# A Nanobody Against a VOC Domain-Containing Protein

The nanobody covered a patch of its target, a VOC domain-containing protein, where a helix lay beside β-strands and their adjoining loops. This surface offered aliphatic side chains, aromatic rings and acidic groups. All structures and effects described here came from computational prediction, and binding was never measured.

Target sequence: MTQAYLEHVNVTVADANKTAALLVDLFDWHIRWSGPARDGGYTVHAGTTDHYLAVYQPSDGQSRNFPKGAPLNHVAIVVDDLDAVEAKVITRGLKPFNHGDYDPGRRFYFFDDNGIEFEIVSYR

Starting nanobody: QVQLVESGGALVQPGGSLRLSCAASGFNILFADMRWYRQAPGKEREWVAGIKRVGGRTSYEDSVKGRFTISRDDARNTVYLQMNSLKPEDTAVYYCAAHKWPGPRGKRPKLYWGQGTQVTVSS

Folding the sequences together gives this model.
Amino acid sequence: MTQAYLEHVNVTVADANKTAALLVDLFDWHIRWSGPARDGGYTVHAGTTDHYLAVYQPSDGQSRNFPKGAPLNHVAIVVDDLDAVEAKVITRGLKPFNHGDYDPGRRFYFFDDNGIEFEIVSYR
Amino acid sequence: QVQLVESGGALVQPGGSLRLSCAASGFNILFADMRWYRQAPGKEREWVAGIKRVGGRTSYEDSVKGRFTISRDDARNTVYLQMNSLKPEDTAVYYCAAHKWPGPRGKRPKLYWGQGTQVTVSS
Repeated sequence: MTQAYLEHVNVTVADANKTAALLVDLFDWHIRWSGPARDGGYTVHAGTTDHYLAVYQPSDGQSRNFPKGAPLNHVAIVVDDLDAVEAKVITRGLKPFNHGDYDPGRRFYFFDDNGIEFEIVSYR
Repeated sequence: QVQLVESGGALVQPGGSLRLSCAASGFNILFADMRWYRQAPGKEREWVAGIKRVGGRTSYEDSVKGRFTISRDDARNTVYLQMNSLKPEDTAVYYCAAHKWPGPRGKRPKLYWGQGTQVTVSS
């Protein structure tokens, strides 16, 4: 009962509420908490019981883009209905790519407006 | 402490309009699914309208579509239900509810209720 687990990842975005809206729309996540961050910024925690993204908006309103291949490569989210999530991604004007259908599961990737790479995966 | 306080219930004639308010304290309504329910005498409480957390997408029970409008004012932390073309069948106690995470140590979202406000549509 003391096994370590990944609780959250912190991501820096231009508009925390806009990114939270995307996460809620795609994954039906909840807002666990929000409030002031260090340096006068703002943070929204979007996720579920055990795991969440800490969505951080710096006080200057500027996102910090990751170069492709930077130390943190992508964030992967498991979903039940891959095709339904892909349709929502397309409806929001985002572009799925790199579709895979290999053991285990099916997947696709997209970049959000901040340059964060998401992998969406379903294990049937 | 989560608190929801409804106001605006009144006696109105059929065809009339009424605006209900739900003032919230202890949390930010932007981050909750805010909902209106109603309960007529001798009936089960039923969902009427909702406004989704953050993105603000609205939804309505079929019998109120086109007549009722849910909205929120983030600056006042208040949710509204604009009710037009009221019918005797709309007579009920109207409840504001918030579906939200209870706090950082919570394990699932919970539903929080206001005390209700009476709406009566009668000649």

Residues are numbered sequentially along each chain, without an antibody numbering scheme. Initially, Phe31 in the binder's CDR1 loop rested on the strands. In CDR2, Lys52 and Arg53 formed salt bridges with target Asp28, while Val54 met the helix. In CDR3, Trp101 and Pro109 lay against target His30, and Pro104 against target Trp33. Each mutant was made from and compared with the reference, the best design up to that point.

## The three CDRs at the strands and loops

Once Trp101 to His was in the sequence, predicted affinity was lower. The CDR3 indole had packed against target His30, Arg32, Thr48 and Thr49. The mutant could not be placed reliably, but a smaller ring would plausibly span less of this surface.

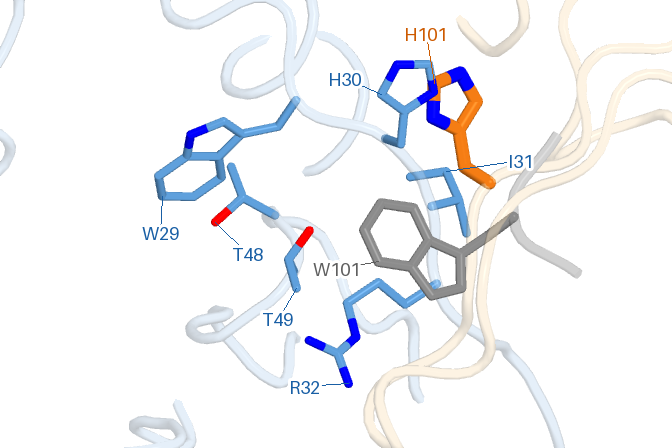
Trp101 to His, laid onto the reference pose near target His30, Arg32, Thr48 and Thr49, with the old side chain gray, the new one orange and target residues blue. Here and below, any dashes link polar atoms that lie close in one sampled model; the description keeps to bonds found in a majority of the models.

For binding to the target, Phe31 to His was predicted to be harmful. The CDR1 phenyl ring had rested on target Ile31, Ser34, Tyr42 and Val44. No dependable pose emerged, and histidine may have been too polar for this largely hydrophobic patch.

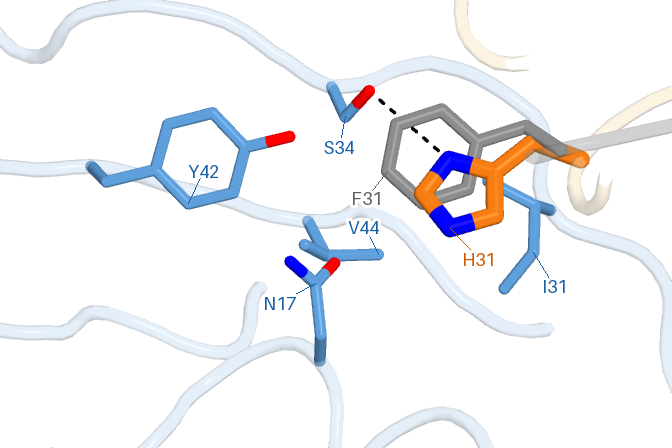
Phe31 to His, with target Ile31, Ser34, Tyr42 and Val44.

Our model suggested that Arg53 to Ile hindered recognition of the target. This CDR2 arginine had touched target Val24 and His30, hydrogen-bonded to the backbone of Asp28 and Trp29, and paired with the charge of Asp28. The mutant's position was uncertain, but isoleucine offered bulk without any of that polar chemistry.

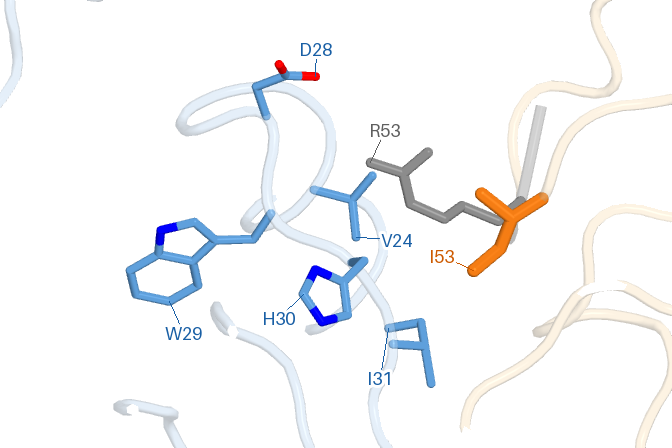
Arg53 to Ile, with target Val24, Asp28, Trp29 and His30.

Together, Phe31 to Tyr and Arg53 to Ile made predicted binding weaker. The pair added a hydroxyl to the ring facing the strands and removed a charged partner of target Asp28, leaving no trustworthy pose. Since Ile53 was unfavorable alone, the tyrosine's own effect remained unknown.

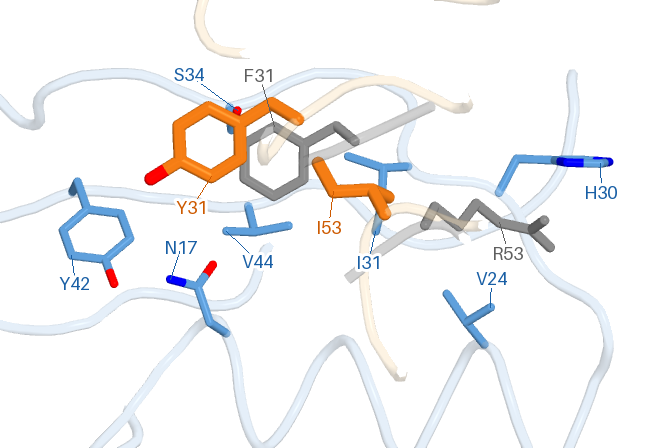
Phe31 to Tyr and Arg53 to Ile, with target Val24, His30, Ile31 and Tyr42.

With Pro109 to Thr in place, affinity was expected to be lower. The proline had leaned on target His30, and the new contacts could not be established. Because proline restricts the backbone, its loss may have loosened CDR3.

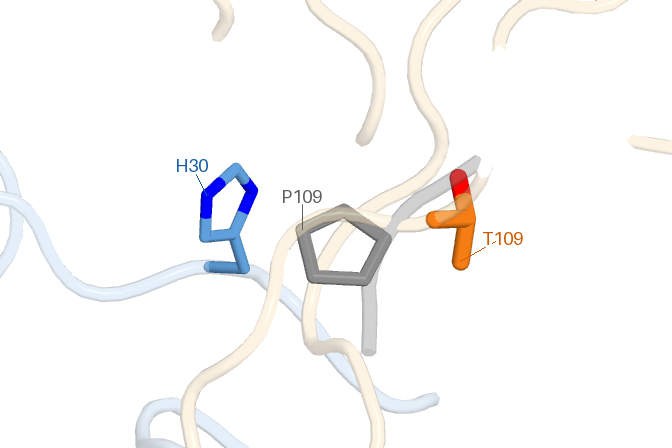
Pro109 to Thr, laid onto the reference pose beside target His30.

For modelled binding, Lys107 to Pro was detrimental. This CDR3 residue had hydrogen-bonded through its backbone to target Thr49. Proline might have distorted the loop, although the mutant's placement was too doubtful to show this.

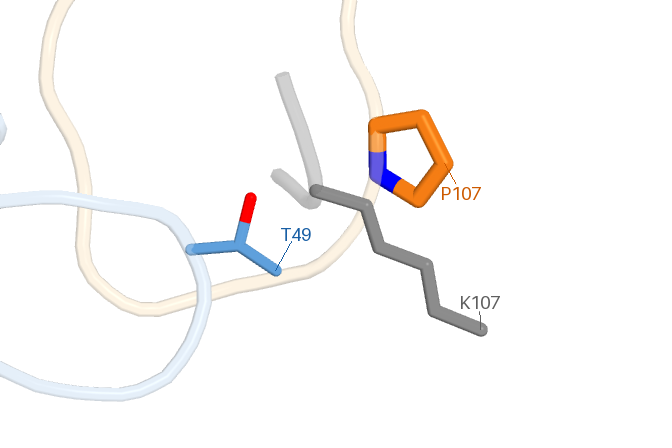
Lys107 to Pro, laid onto the reference pose beside target Thr49.

The model indicated that Phe31 to Pro impaired recognition. No reliable complex resulted, but proline's compact ring probably could not cover target Ile31, Ser34, Tyr42 and Val44 as phenylalanine had.

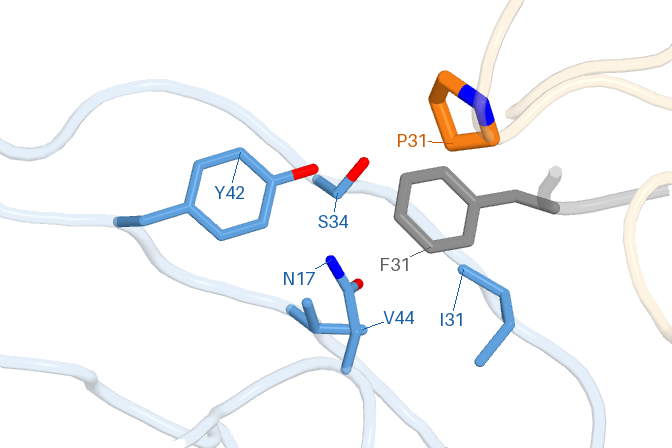
Phe31 to Pro, with target Ile31, Ser34, Tyr42 and Val44.

## The helix and the surface around target His30

Leu30 to Arg in CDR1 weakened computed binding. The leucine had only grazed target Asn17 on the helix, and the mutant had no well-defined pose, so the contacts did not explain the loss.

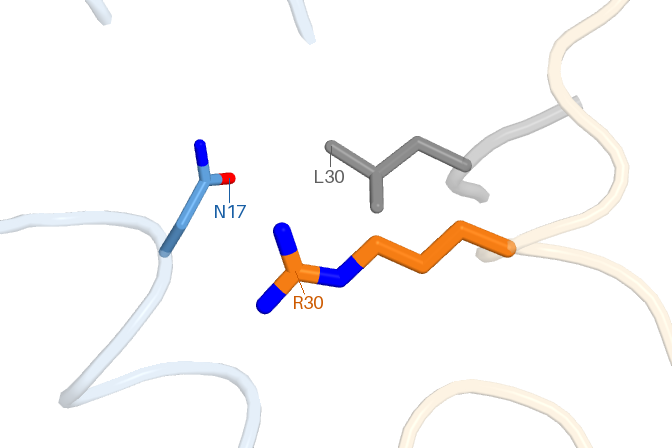
Leu30 to Arg, with target Asn17.

Once Trp101 to Tyr was introduced, predicted affinity fell. What became of the packing on target His30, Arg32, Thr48 and Thr49 was unresolved. As with histidine, a single aromatic ring seemed a poor substitute for the broad indole.

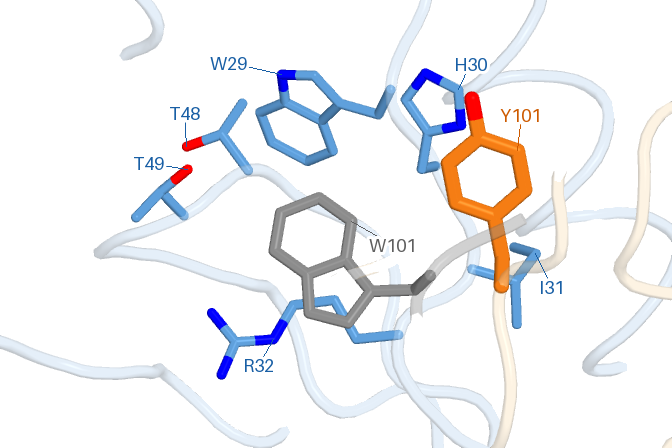
Trp101 to Tyr, laid onto the reference pose near target His30, Arg32, Thr48 and Thr49.

For binding to the target, Val54 to Leu was predicted to be beneficial. The CDR2 valine had contacted target Ala21 and Ile31; leucine kept both and also reached Asn17 and Ala20. Its extra length probably suited a helix face where small alanines left room. This mutant became the reference.

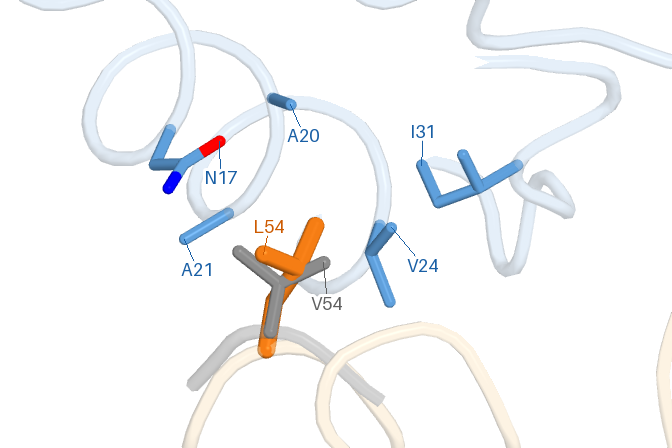
Val54 to Leu, with target Asn17, Ala20, Ala21 and Ile31.

Our model suggested that His99 to Thr with Trp101 to Val greatly hindered recognition. In CDR3, His99 had brushed target His30, while Trp101 had spanned strand and loop. Neither new residue held a steady contact, the binder shifted, and its Arg53 stopped packing against target His30. Loss of the indole was a likely contributor, though the replacements were not tested separately.

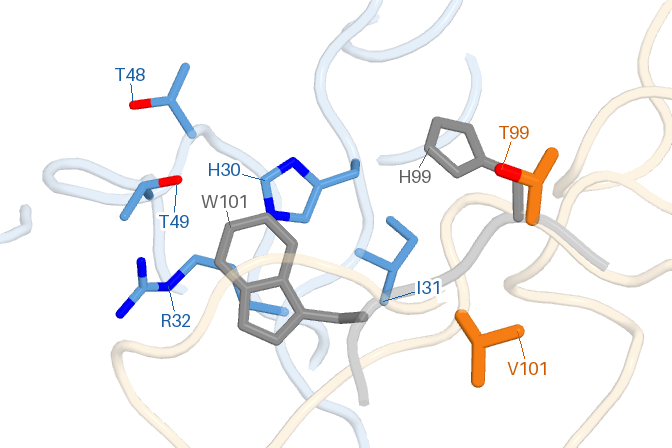
His99 to Thr and Trp101 to Val, with target His30, Arg32, Thr48 and Thr49.

## The acidic loop and its neighboring strand

Arg53 to Trp made predicted binding weaker. Tryptophan lay against target Val24, His30 and Ile31 but gave up arginine's salt bridge and hydrogen bonds, which the packing apparently did not repay. Elsewhere, binder Arg57 gained a salt bridge to target Asp25 while nearing the like charge of target Lys88, and binder Lys107 lost its bond to target Thr49.

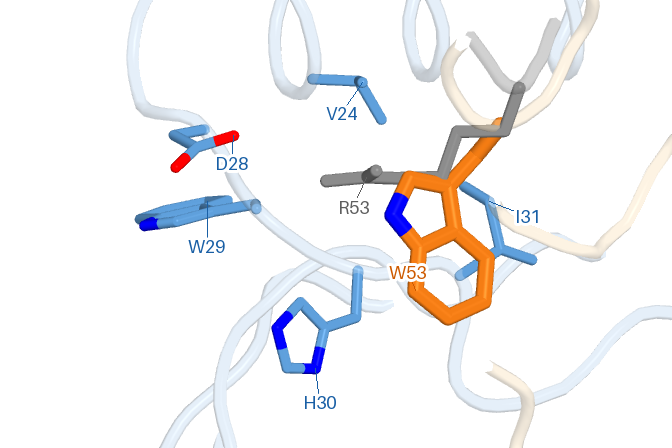
Arg53 to Trp, with target Val24, Asp28, His30 and Ile31.

Once Phe31 to Ile was in the binder, expected affinity was much lower. In this reference, the ring had covered target Asn17, Ile31 and Ser34. The mutant could not be positioned with confidence, but the result implied that a flat shape mattered as well as hydrophobicity.

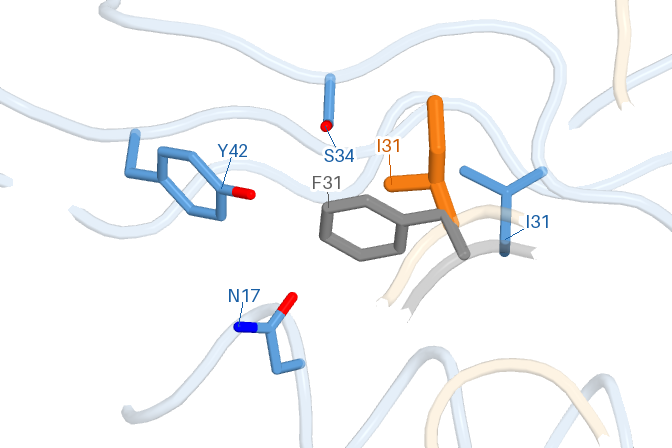
Binder Phe31 to Ile, with target Asn17, Ile31, Ser34 and Tyr42.

For predicted binding, Arg57 to Tyr with His99 to Phe was beneficial. In CDR3, Phe99 packed against target His30, which histidine had scarcely reached. Neither residue at CDR2 position 57 made a lasting target contact. Better ring packing was a plausible cause, but neither replacement could be credited alone. Both joined Leu54 in the reference.

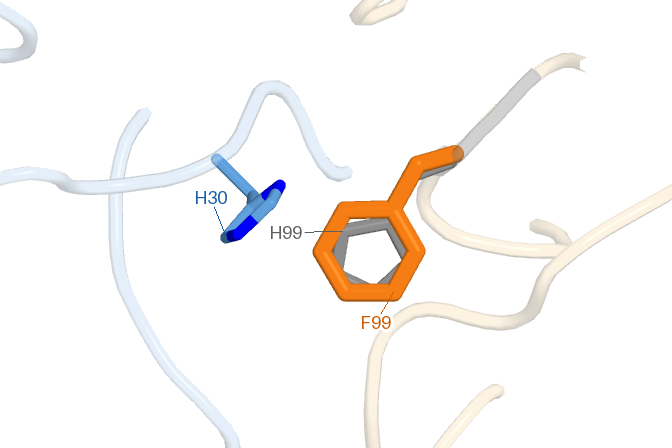
His99 to Phe, with target His30.

The model suggested that Arg53 to Lys hindered recognition. Lysine retained the contact with target Val24 and the bond to the Trp29 backbone, but lost the His30 packing and the links to Asp28. Positive charge alone apparently could not replace arginine's branched guanidinium group.

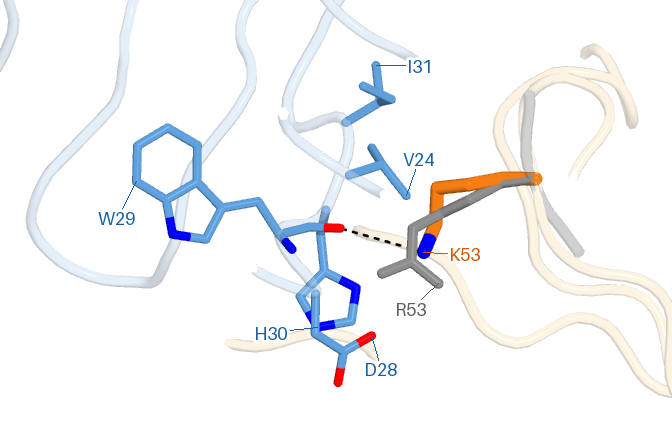
Arg53 to Lys, with target Val24, Asp28, Trp29 and His30.

Arg53 to Ser made modelled binding stronger. Serine gave up arginine's polar links and only skimmed target Val24 and Ile31. However, binder Lys52 now packed against target Asp28 and hydrogen-bonded to the Trp29 backbone, while binder Asp33 bonded to target His30. In CDR3, Lys107 lost its bond to target Thr49, and Pro109 left target His30. A small residue may have let its neighbors engage, whereas Ile, Trp and Lys occupied space without arginine's full bonding. The replacement was kept.

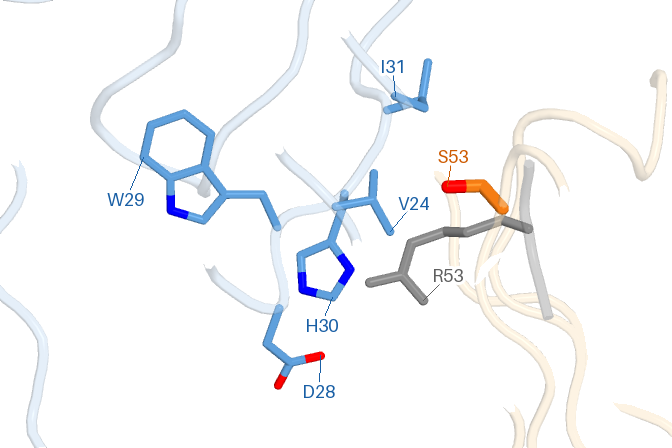
Arg53 to Ser, with target Val24, Asp28, Trp29, His30 and Ile31.

## The whole interface

The best design combined Arg53 to Ser, Val54 to Leu, Arg57 to Tyr and His99 to Phe. It was predicted to bind far better than the starting nanobody, with a confidently modelled interface.

Final nanobody: QVQLVESGGALVQPGGSLRLSCAASGFNILFADMRWYRQAPGKEREWVAGIKSLGGYTSYEDSVKGRFTISRDDARNTVYLQMNSLKPEDTAVYYCAAFKWPGPRGKRPKLYWGQGTQVTVSS

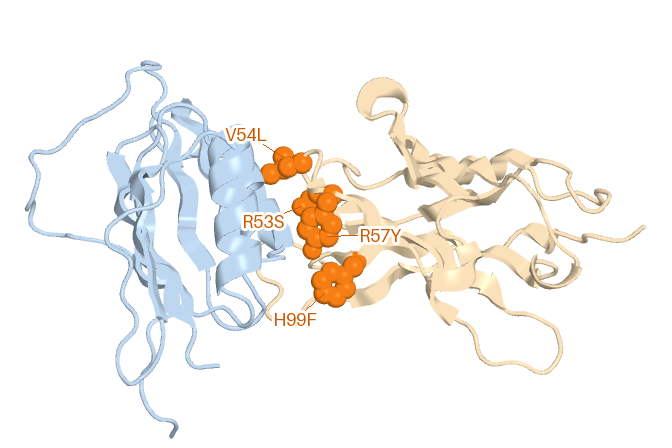
The final complex, with the target pale blue, the binder pale orange and side chains that differ from the start as orange spheres.

The predictions favored broad aromatic side chains over the strands: binder Phe31 on target Ile31 and Ser34, and binder Trp101 across target His30, Arg32 and Thr48. At the helix, they preferred leucine to valine at binder position 54. Phe99 and Tyr57 were favored as a pair. In the final complex, the former lay on target His30, while the latter packed against target Asp25 and hydrogen-bonded to Asp28.

Around target Asp28, Trp29 and His30, the favored polar partners were binder Lys52 and Asp33, accompanied by a small Ser53, which was tested only with the other retained replacements present. Binder Pro104 and Pro109 completed the interface against target Trp33 and Thr49, respectively. The predictions argued against smaller rings at binder position 101, polar or nonaromatic substitutes for Phe31, and bulky substitutes for Arg53, as well as arginine at 30, proline at 107 and threonine at 109.